# Substitutions in a minibinder against an Spx/MgsR family regulator

The starting design is a helical minibinder of 89 residues, set against a transcriptional regulator of the Spx/MgsR family from the Terrabacteria group. Every structure and binding outcome here is predicted, and none is measured.

Target sequence: MLKLYCYDRCSTCKKALKWLDDKGIAYEAMDIKTDHPDEGTLRKYYSMSGLPLKRFFNASGIPYREMELSQKLPEMSEDEQLALLATNGMLVKRPLVVGDDFVLTGFKEKEWAEKLL

Starting binder: DLRRRIRRAIRELIRALRPYVSEDILENTVRSYFDDVELMEEYTPGDVEVIMEDFFEQFDIPVSDPAIRRRARRIIFRILRLYRLLRAQ

Backbone model:
Amino acid sequence: MLKLYCYDRCSTCKKALKWLDDKGIAYEAMDIKTDHPDEGTLRKYYSMSGLPLKRFFNASGIPYREMELSQKLPEMSEDEQLALLATNGMLVKRPLVVGDDFVLTGFKEKEWAEKLL
Amino acid sequence: DLRRRIRRAIRELIRALRPYVSEDILENTVRSYFDDVELMEEYTPGDVEVIMEDFFEQFDIPVSDPAIRRRARRIIFRILRLYRLLRAQ
């Protein structure tokens, strides 16, 4: 039912998985590096989310900082940003949760409780 | 030793941000955040700023006071350096 994109060495993802398990919430786990969504899928998730597109970017990662995305993203179109996210799963904010009609990016316990409990 | 210094720095960060948080921020959750920050050989002031803004977004911390912002930035830089030293061992 839920799709959850994670990276197995991610401490925040581990906390999120434990939170889901403790609440008895079922999910299908996906590896964000090897199974990350393609551009079309990311566009679908973004439109479902109601979140700013910047919430889909992993700002704590080296690619984000090396590409200077904090400066460049405001100059990029949404189409360009989605294309960029599709090139590298490590650019995508994790955990990424996809429900039937919502998407969550990053583990924010209050947001997750609102959608999942 | 380095792990203890990291924990102390994280507690210092949480204390500095207390005026902006309506609920307690859990030390272990903050540590998990910094565990996940990809480490660089060196950090420009811009790199630290990006990480600080991401941290504020992650924990919903709307810091407006420039002095508290500067203090948080300094503490975050120290945490990043401590993690770099820990990884170098």

On binder helix 2, Asp36 hydrogen bonds to target Ser11 and Thr12. In the following loop, Glu38 lies along target Ser60 to Ile62. From binder helix 3, Val50 and Ile51 rest against target Tyr64 and Arg65. Binder Asp54, Glu57 and Asp60 form salt bridges with a basic patch on the target, made of Lys93, Arg55 and Lys108.

Each step makes substitutions in the best binder so far, called the template, and is judged against it.

## Step 1: Asn28Glu, Glu38Leu, Val50Ala

With Asn28Glu, Glu38Leu and Val50Ala, computed binding goes down sharply, and no reliable complex emerges. Leucine cannot supply the side-chain hydrogen bond from Glu38 to the backbone of target Ile62, and alanine offers target Tyr64 less surface than valine. Asn28 only grazes target Lys15. The three effects cannot be separated, and the template stays.

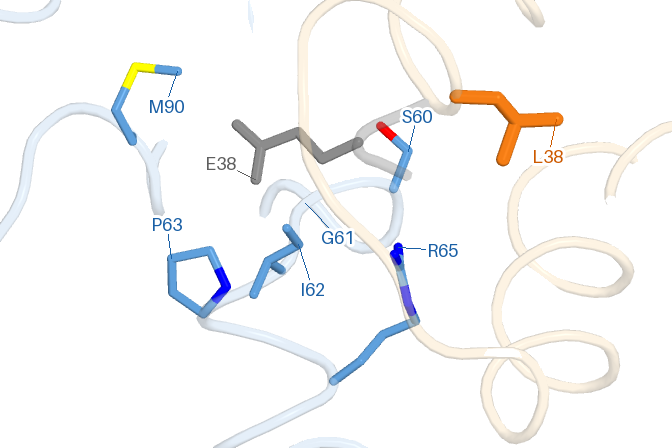
Glu38Leu laid onto the template's pose, with the old side chain gray, the new one orange, and target residues including Ser60, Ile62 and Arg65 blue. These views use one predicted model apiece and draw its polar contacts as dashes; the text goes by what most predictions agree on, which may be fewer bonds.

## Step 2: Tyr33Phe, Gln58Asp

The predicted effect of Tyr33Phe with Gln58Asp is negative, so neither is kept. Either ring at 33 just brushes target Thr12 and Ser60. Position 58 trades its hydrogen bond to the backbone of target Phe107 for a salt bridge with target Lys93. That trade or the missing hydroxyl may outweigh new contacts elsewhere with target Ser11 and Ser60.

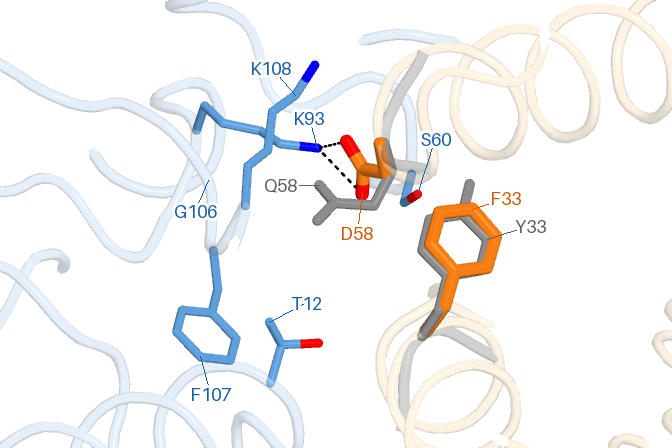
Gln58Asp and Tyr33Phe with target Thr12, Ser60, Lys93 and Phe107.

## Step 3: Asp47Glu

Asp47Glu leaves computed binding about level and is not adopted. Both acids reach from helix 3 to make only marginal contact with target Arg65, so the extra length seems to add nothing.

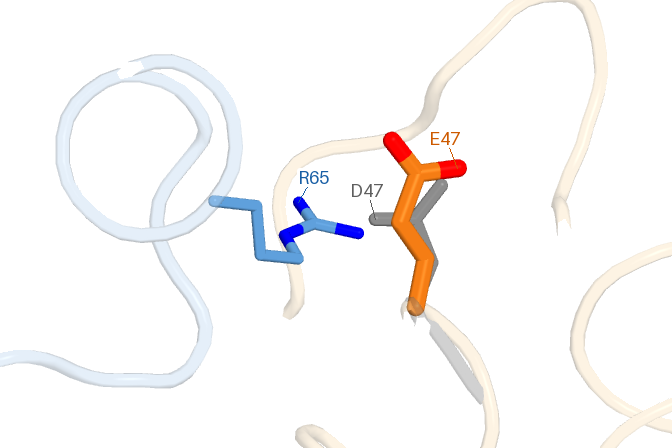
Asp47Glu beside target Arg65.

## Step 4: Asn28Trp, Asp36Met

Asn28Trp and Asp36Met have a strongly negative predicted effect and are dropped. The binder has no dependable placement. Asp36 caps the start of a target helix, where the backbone NH groups of Ser11 and Thr12 suit a carboxylate. Methionine probably forfeits this, though the bulky tryptophan may contribute.

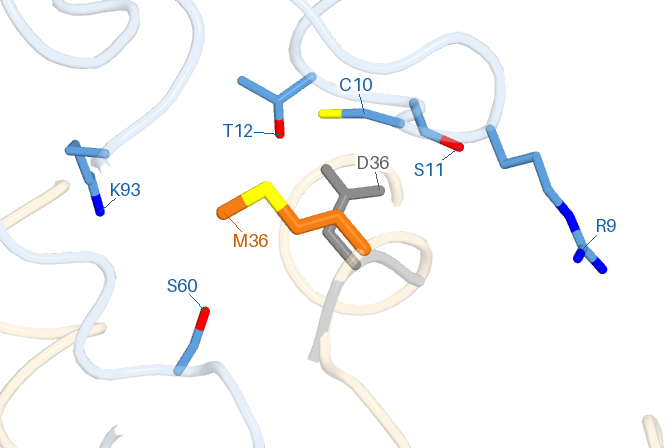
Asp36Met with target Cys10, Ser11 and Thr12.

## Step 5: Ile51Leu

The predicted effect of Ile51Leu is neutral. Leucine keeps the contact with target Arg65 and adds one with target Ser60, suggesting that either aliphatic shape fits. The template retains isoleucine.

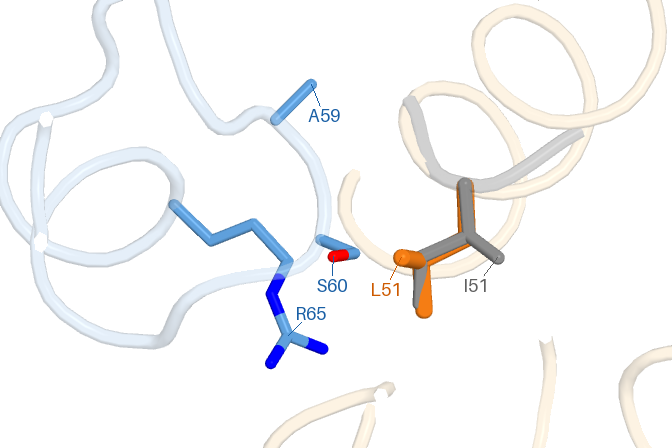
Ile51Leu with target Ala59, Ser60 and Arg65.

## Step 6: Asp36Leu, Gln58Met, Asp60Gln

Computed binding goes far down with Asp36Leu, Gln58Met and Asp60Gln, which are discarded. The pose becomes uncertain. The substitutions remove the groups that cap target Ser11 and Thr12, bond to the backbone of target Phe107 and pair with target Lys108. Any of these losses could matter.

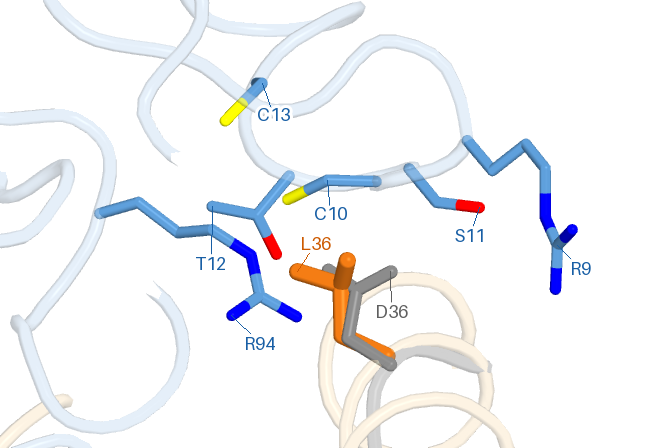
Asp36Leu overlaid on the template's pose near target Cys10, Ser11 and Thr12.

## Step 7: Glu38Pro, Tyr43Ser

Glu38Pro with Tyr43Ser makes little difference to computed binding, and the template stands. Proline loses the hydrogen bonds to target Ser60 and Ile62, but still lies against target Gly61 and Ile62 and keeps the backbone bond to target Arg65. Ser43 makes no lasting contact. A new salt bridge from binder Asp47 to target Arg65 may offset the losses.

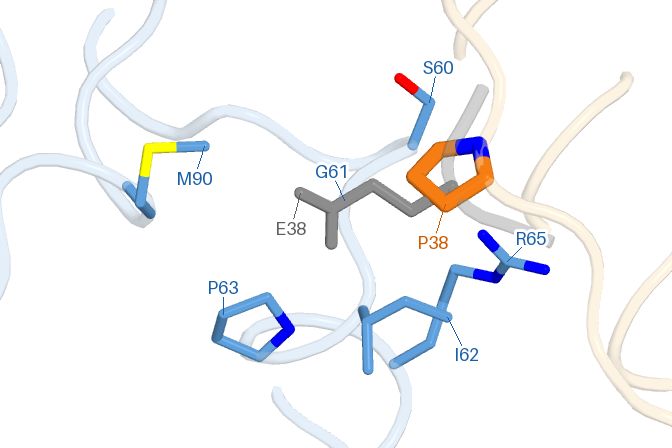
Glu38Pro with target Ser60, Gly61, Ile62 and Arg65.

## Step 8: Asp47Phe, Asp54Asn

For Asp47Phe and Asp54Asn, the predicted effect is strongly negative, and both are dropped. No convincing pose remains. Asparagine keeps the size of Asp54 but lacks the charge that pairs with target Lys93, a plausible cause. Replacing an acid near target Arg65 with a large ring could also hurt.

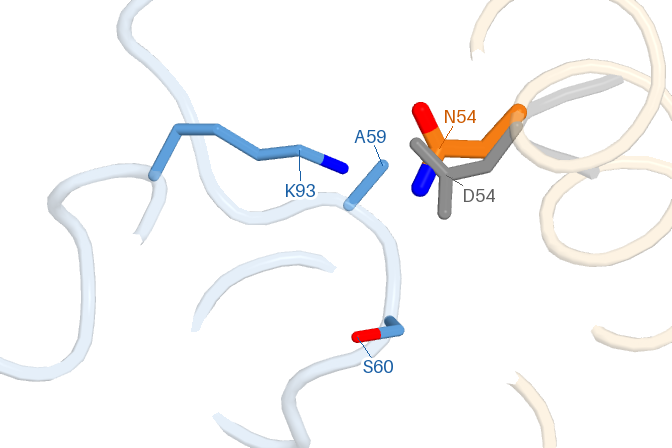
Asp54Asn placed on the template's pose with target Ala59, Ser60 and Lys93.

## Step 9: Asp36Glu

Asp36Glu sends computed binding down, so aspartate stays. Glutamate keeps the bond to the backbone of target Ser11 and gains a salt bridge with target Arg94, but loses both bonds to target Thr12. Since the charge is unchanged, the shorter side chain apparently fits the helix cap better.

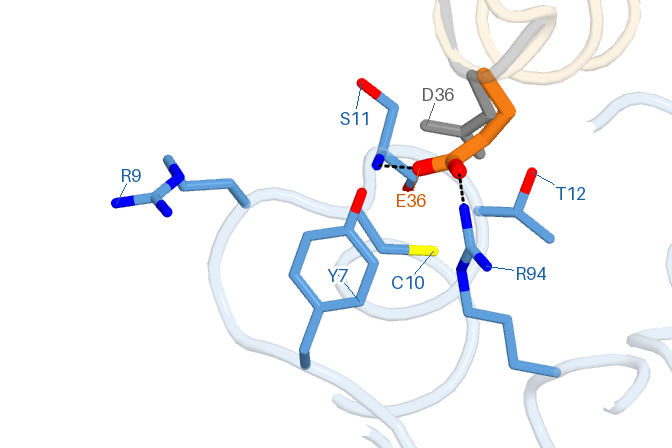
Asp36Glu with target Ser11, Thr12 and Arg94.

## Step 10: Tyr43Asp, Asp54Phe, Asp60Pro

Together, Tyr43Asp, Asp54Phe and Asp60Pro drive computed binding steeply down and are set aside. The complex is no longer well defined. The acids that pair with target Lys93 and Lys108 are both gone, which may explain the fall, although proline could also distort its loop.

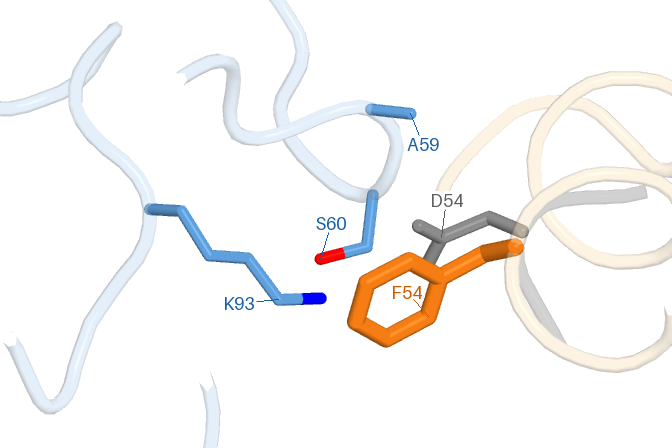
Asp54Phe superimposed on the template's pose near target Ala59 and Lys93.

## Step 11: Tyr33Val, Glu38Arg, Glu57Pro

Tyr33Val, Glu38Arg and Glu57Pro have a large negative predicted effect, and none is kept. Without a trustworthy pose, the causes are conjecture. Proline removes the salt bridges to target Arg55 and Lys108 and may disturb helix 3, arginine brings like charge near target Arg65, and valine removes an aromatic ring.

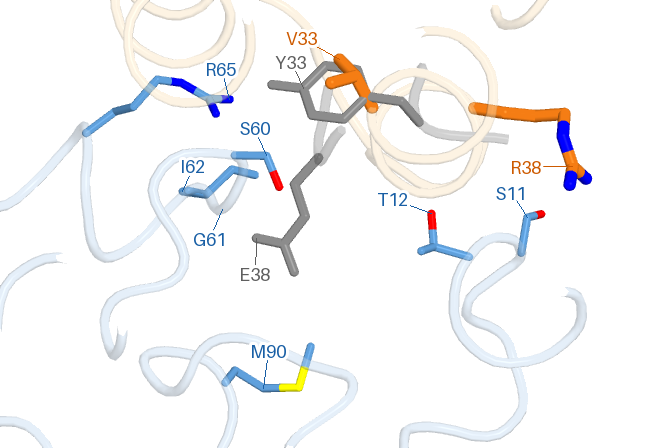
Glu38Arg and Tyr33Val laid onto the template's pose with target Thr12, Ser60 and Arg65.

## Step 12: Tyr33Gly

With Tyr33Gly alone, computed binding goes down heavily, and tyrosine stays. The binder loses its defined placement, which the tyrosine's faint contacts with target Thr12 and Ser60 do not explain. The ring may support the binder's own fold, or glycine may loosen helix 2.

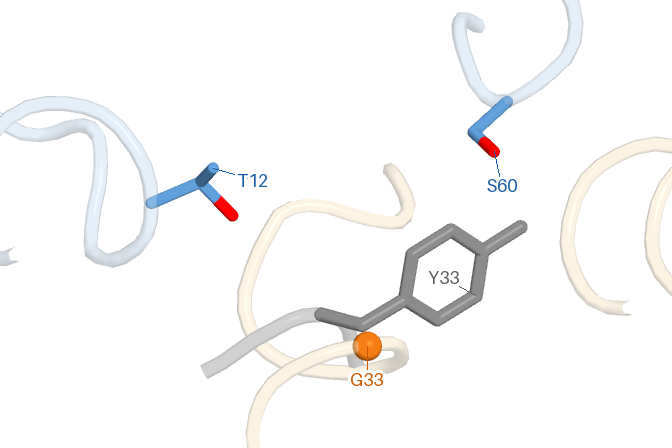
Tyr33Gly with target Thr12 and Ser60.

## Step 13: Tyr43Phe, Phe77Leu

The predicted effect of Tyr43Phe and Phe77Leu is positive, and this variant becomes the template. Loop residue 43 gives up a glancing contact with target Arg65, while residue 77 in helix 4 has no persistent target contact before or after. These contacts do not explain the gain, which may arise within the binder.

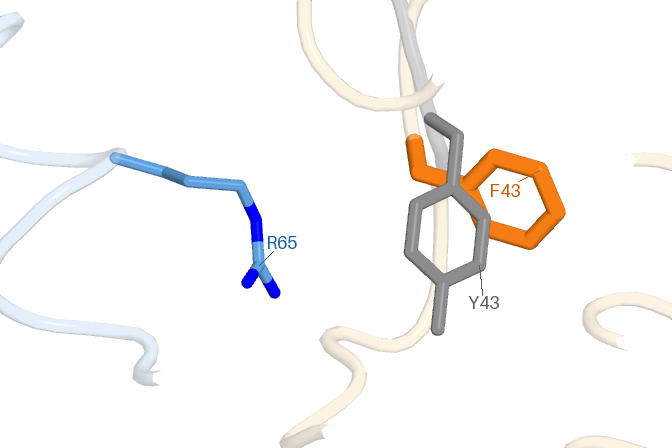
Tyr43Phe with target Arg65.

## Step 14: Tyr33Phe, Asp35Ser, Glu57Lys

Computed binding goes down sharply with Tyr33Phe, Asp35Ser and Glu57Lys, so the template is unchanged. No reliable pose is found. Lysine reverses the charge facing target Arg55 and Lys108, probably turning attraction into repulsion. The template's hydrogen bond from Asp35 to target Ser11 may be lost as well.

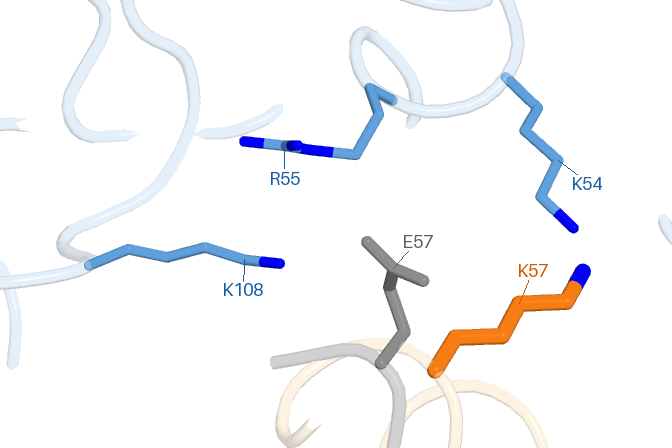
Glu57Lys overlaid on the template's pose with target Lys54, Arg55 and Lys108.

## Step 15: Asp36Glu, Gln58Ala, Asp60Glu

Asp36Glu, Gln58Ala and Asp60Glu give a strongly negative predicted effect and are discarded. The binder's position is unresolved. Glutamate at 36 is unfavorable alone in step 9, and alanine cannot make the template's hydrogen bonds from Gln58 to target Lys93 and Phe107. These costs may add up.

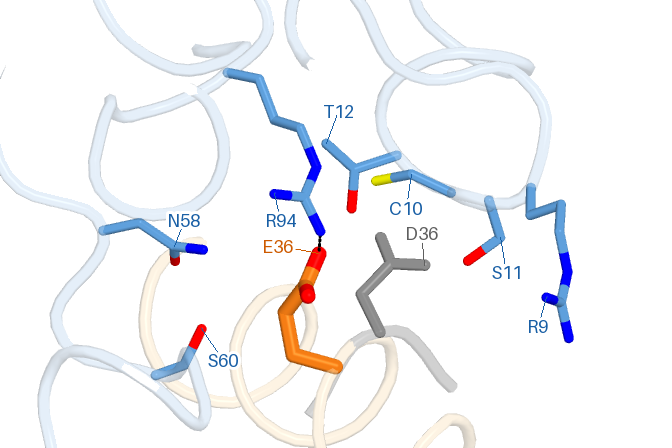
Asp36Glu with target Cys10, Ser11, Thr12 and Arg94.

## Step 16: Val21Ala, Asn28Asp

Val21Ala with Asn28Asp takes computed binding far down, and neither is kept. No credible complex remains, for reasons the contacts leave open: loop residue Val21 has no regular target partner, and Asn28 only skims target Lys15. Weaker internal packing is one possibility.

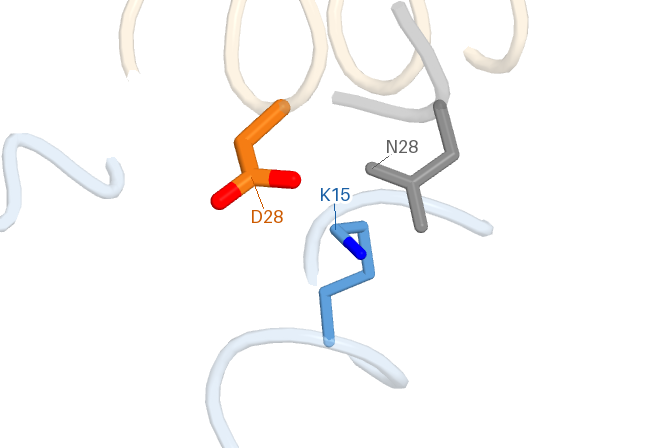
Asn28Asp placed on the template's pose beside target Lys15.

## Step 17: Glu57Asp

Glu57Asp has a roughly neutral predicted effect and is not carried forward. The shorter acid loses the salt bridges to target Arg55 and Lys108, finds target Lys54 instead, and keeps its backbone bond to target Lys108. This patch seems to accept either acid because several basic partners are within reach.

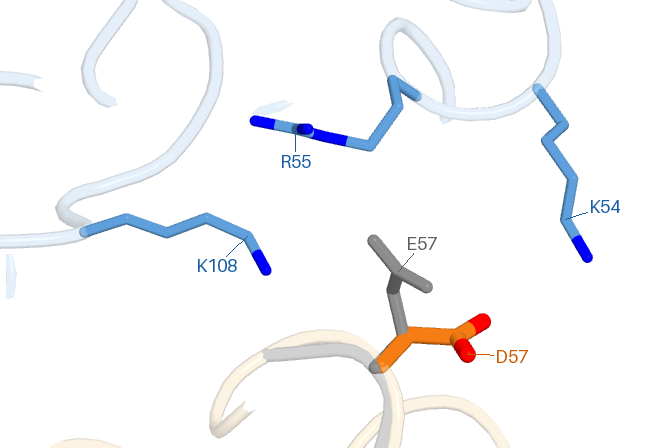
Glu57Asp with target Lys54, Arg55 and Lys108.

## Step 18: Thr29Leu

With Thr29Leu, computed binding goes up, giving a new template. Leucine on helix 2 keeps threonine's contact with target Lys15 and also reaches target Phe107, while binder Ser32 gains a hydrogen bond to that lysine. Nonpolar contact with the ring is a likely reason, perhaps helped by leucine's preference for helices.

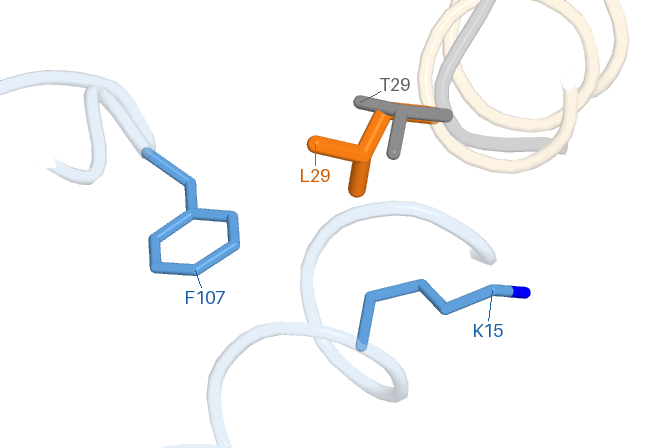
Thr29Leu with target Lys15 and Phe107.

## Step 19: Glu23His, Ser32Ala, Met40Gln

Glu23His, Ser32Ala and Met40Gln have a positive predicted effect, and all enter the template. Ala32 gives up serine's hydrogen bonds to target Ser11 and Lys15 but nestles against both. Gln40 keeps the contact that methionine has in the template with target Ile62 and adds a hydrogen bond to target Arg65. Residue 23 has no lasting target contact in either form. The new bond or a steadier helix may help, but no substitution is isolated.

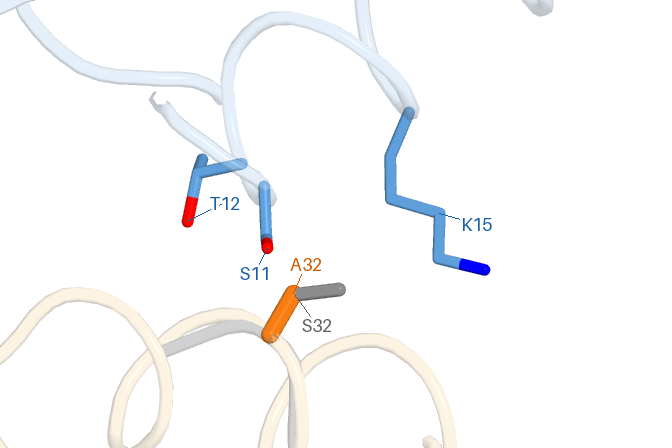
Ser32Ala with target Ser11, Thr12 and Lys15.

## The final design and what the target wants

The best design is that of step 19, carrying Glu23His, Thr29Leu, Ser32Ala, Met40Gln, Tyr43Phe and Phe77Leu. Its computed binding is far above that of the start, and its interface is predicted with confidence.

Final binder: DLRRRIRRAIRELIRALRPYVSHDILENLVRAYFDDVELQEEFTPGDVEVIMEDFFEQFDIPVSDPAIRRRARRIILRILRLYRLLRAQ

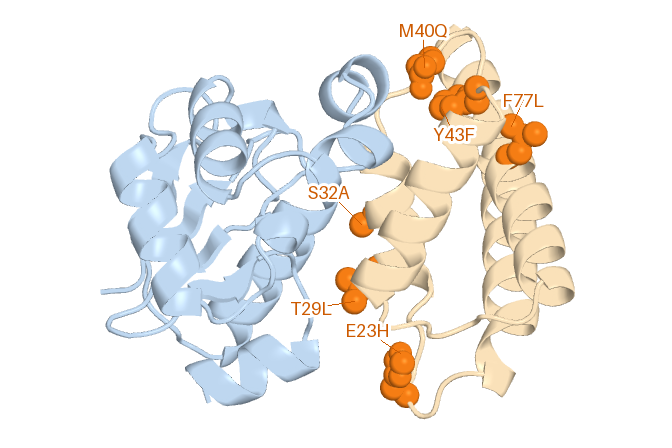
The final complex, with the target pale blue, the binder pale orange and side chains that differ from the start as orange spheres.

The predictions favor a short acid at binder position 36 to cap the target helix at Ser11 and Thr12, where even glutamate does worse. They also favor keeping acids at 54, 57 and 60 opposite target Lys93, Arg55 and Lys108, and Gln58 against the backbone of target Phe107. That evidence comes mostly from combined substitutions, though position 57 is seen separately to accept either acid.

Around these polar anchors, the favored binder has leucine at 29 reaching target Phe107, tyrosine at 33, and aliphatic residues at 50 and 51 against target Tyr64 and Arg65. Glutamate at 38 follows the target surface at Gly61 and Ile62, with proline tolerated in one pairing. A small Ala32 and a hydrogen-bonding Gln40 are favored as part of a group.

The predictions argue against glycine at 33 and, less directly, against nonpolar residues at 36 or neutralizing or reversing the acids that face the basic patch. They also caution against trading hydrogen bonds to the target's backbone for a new salt bridge.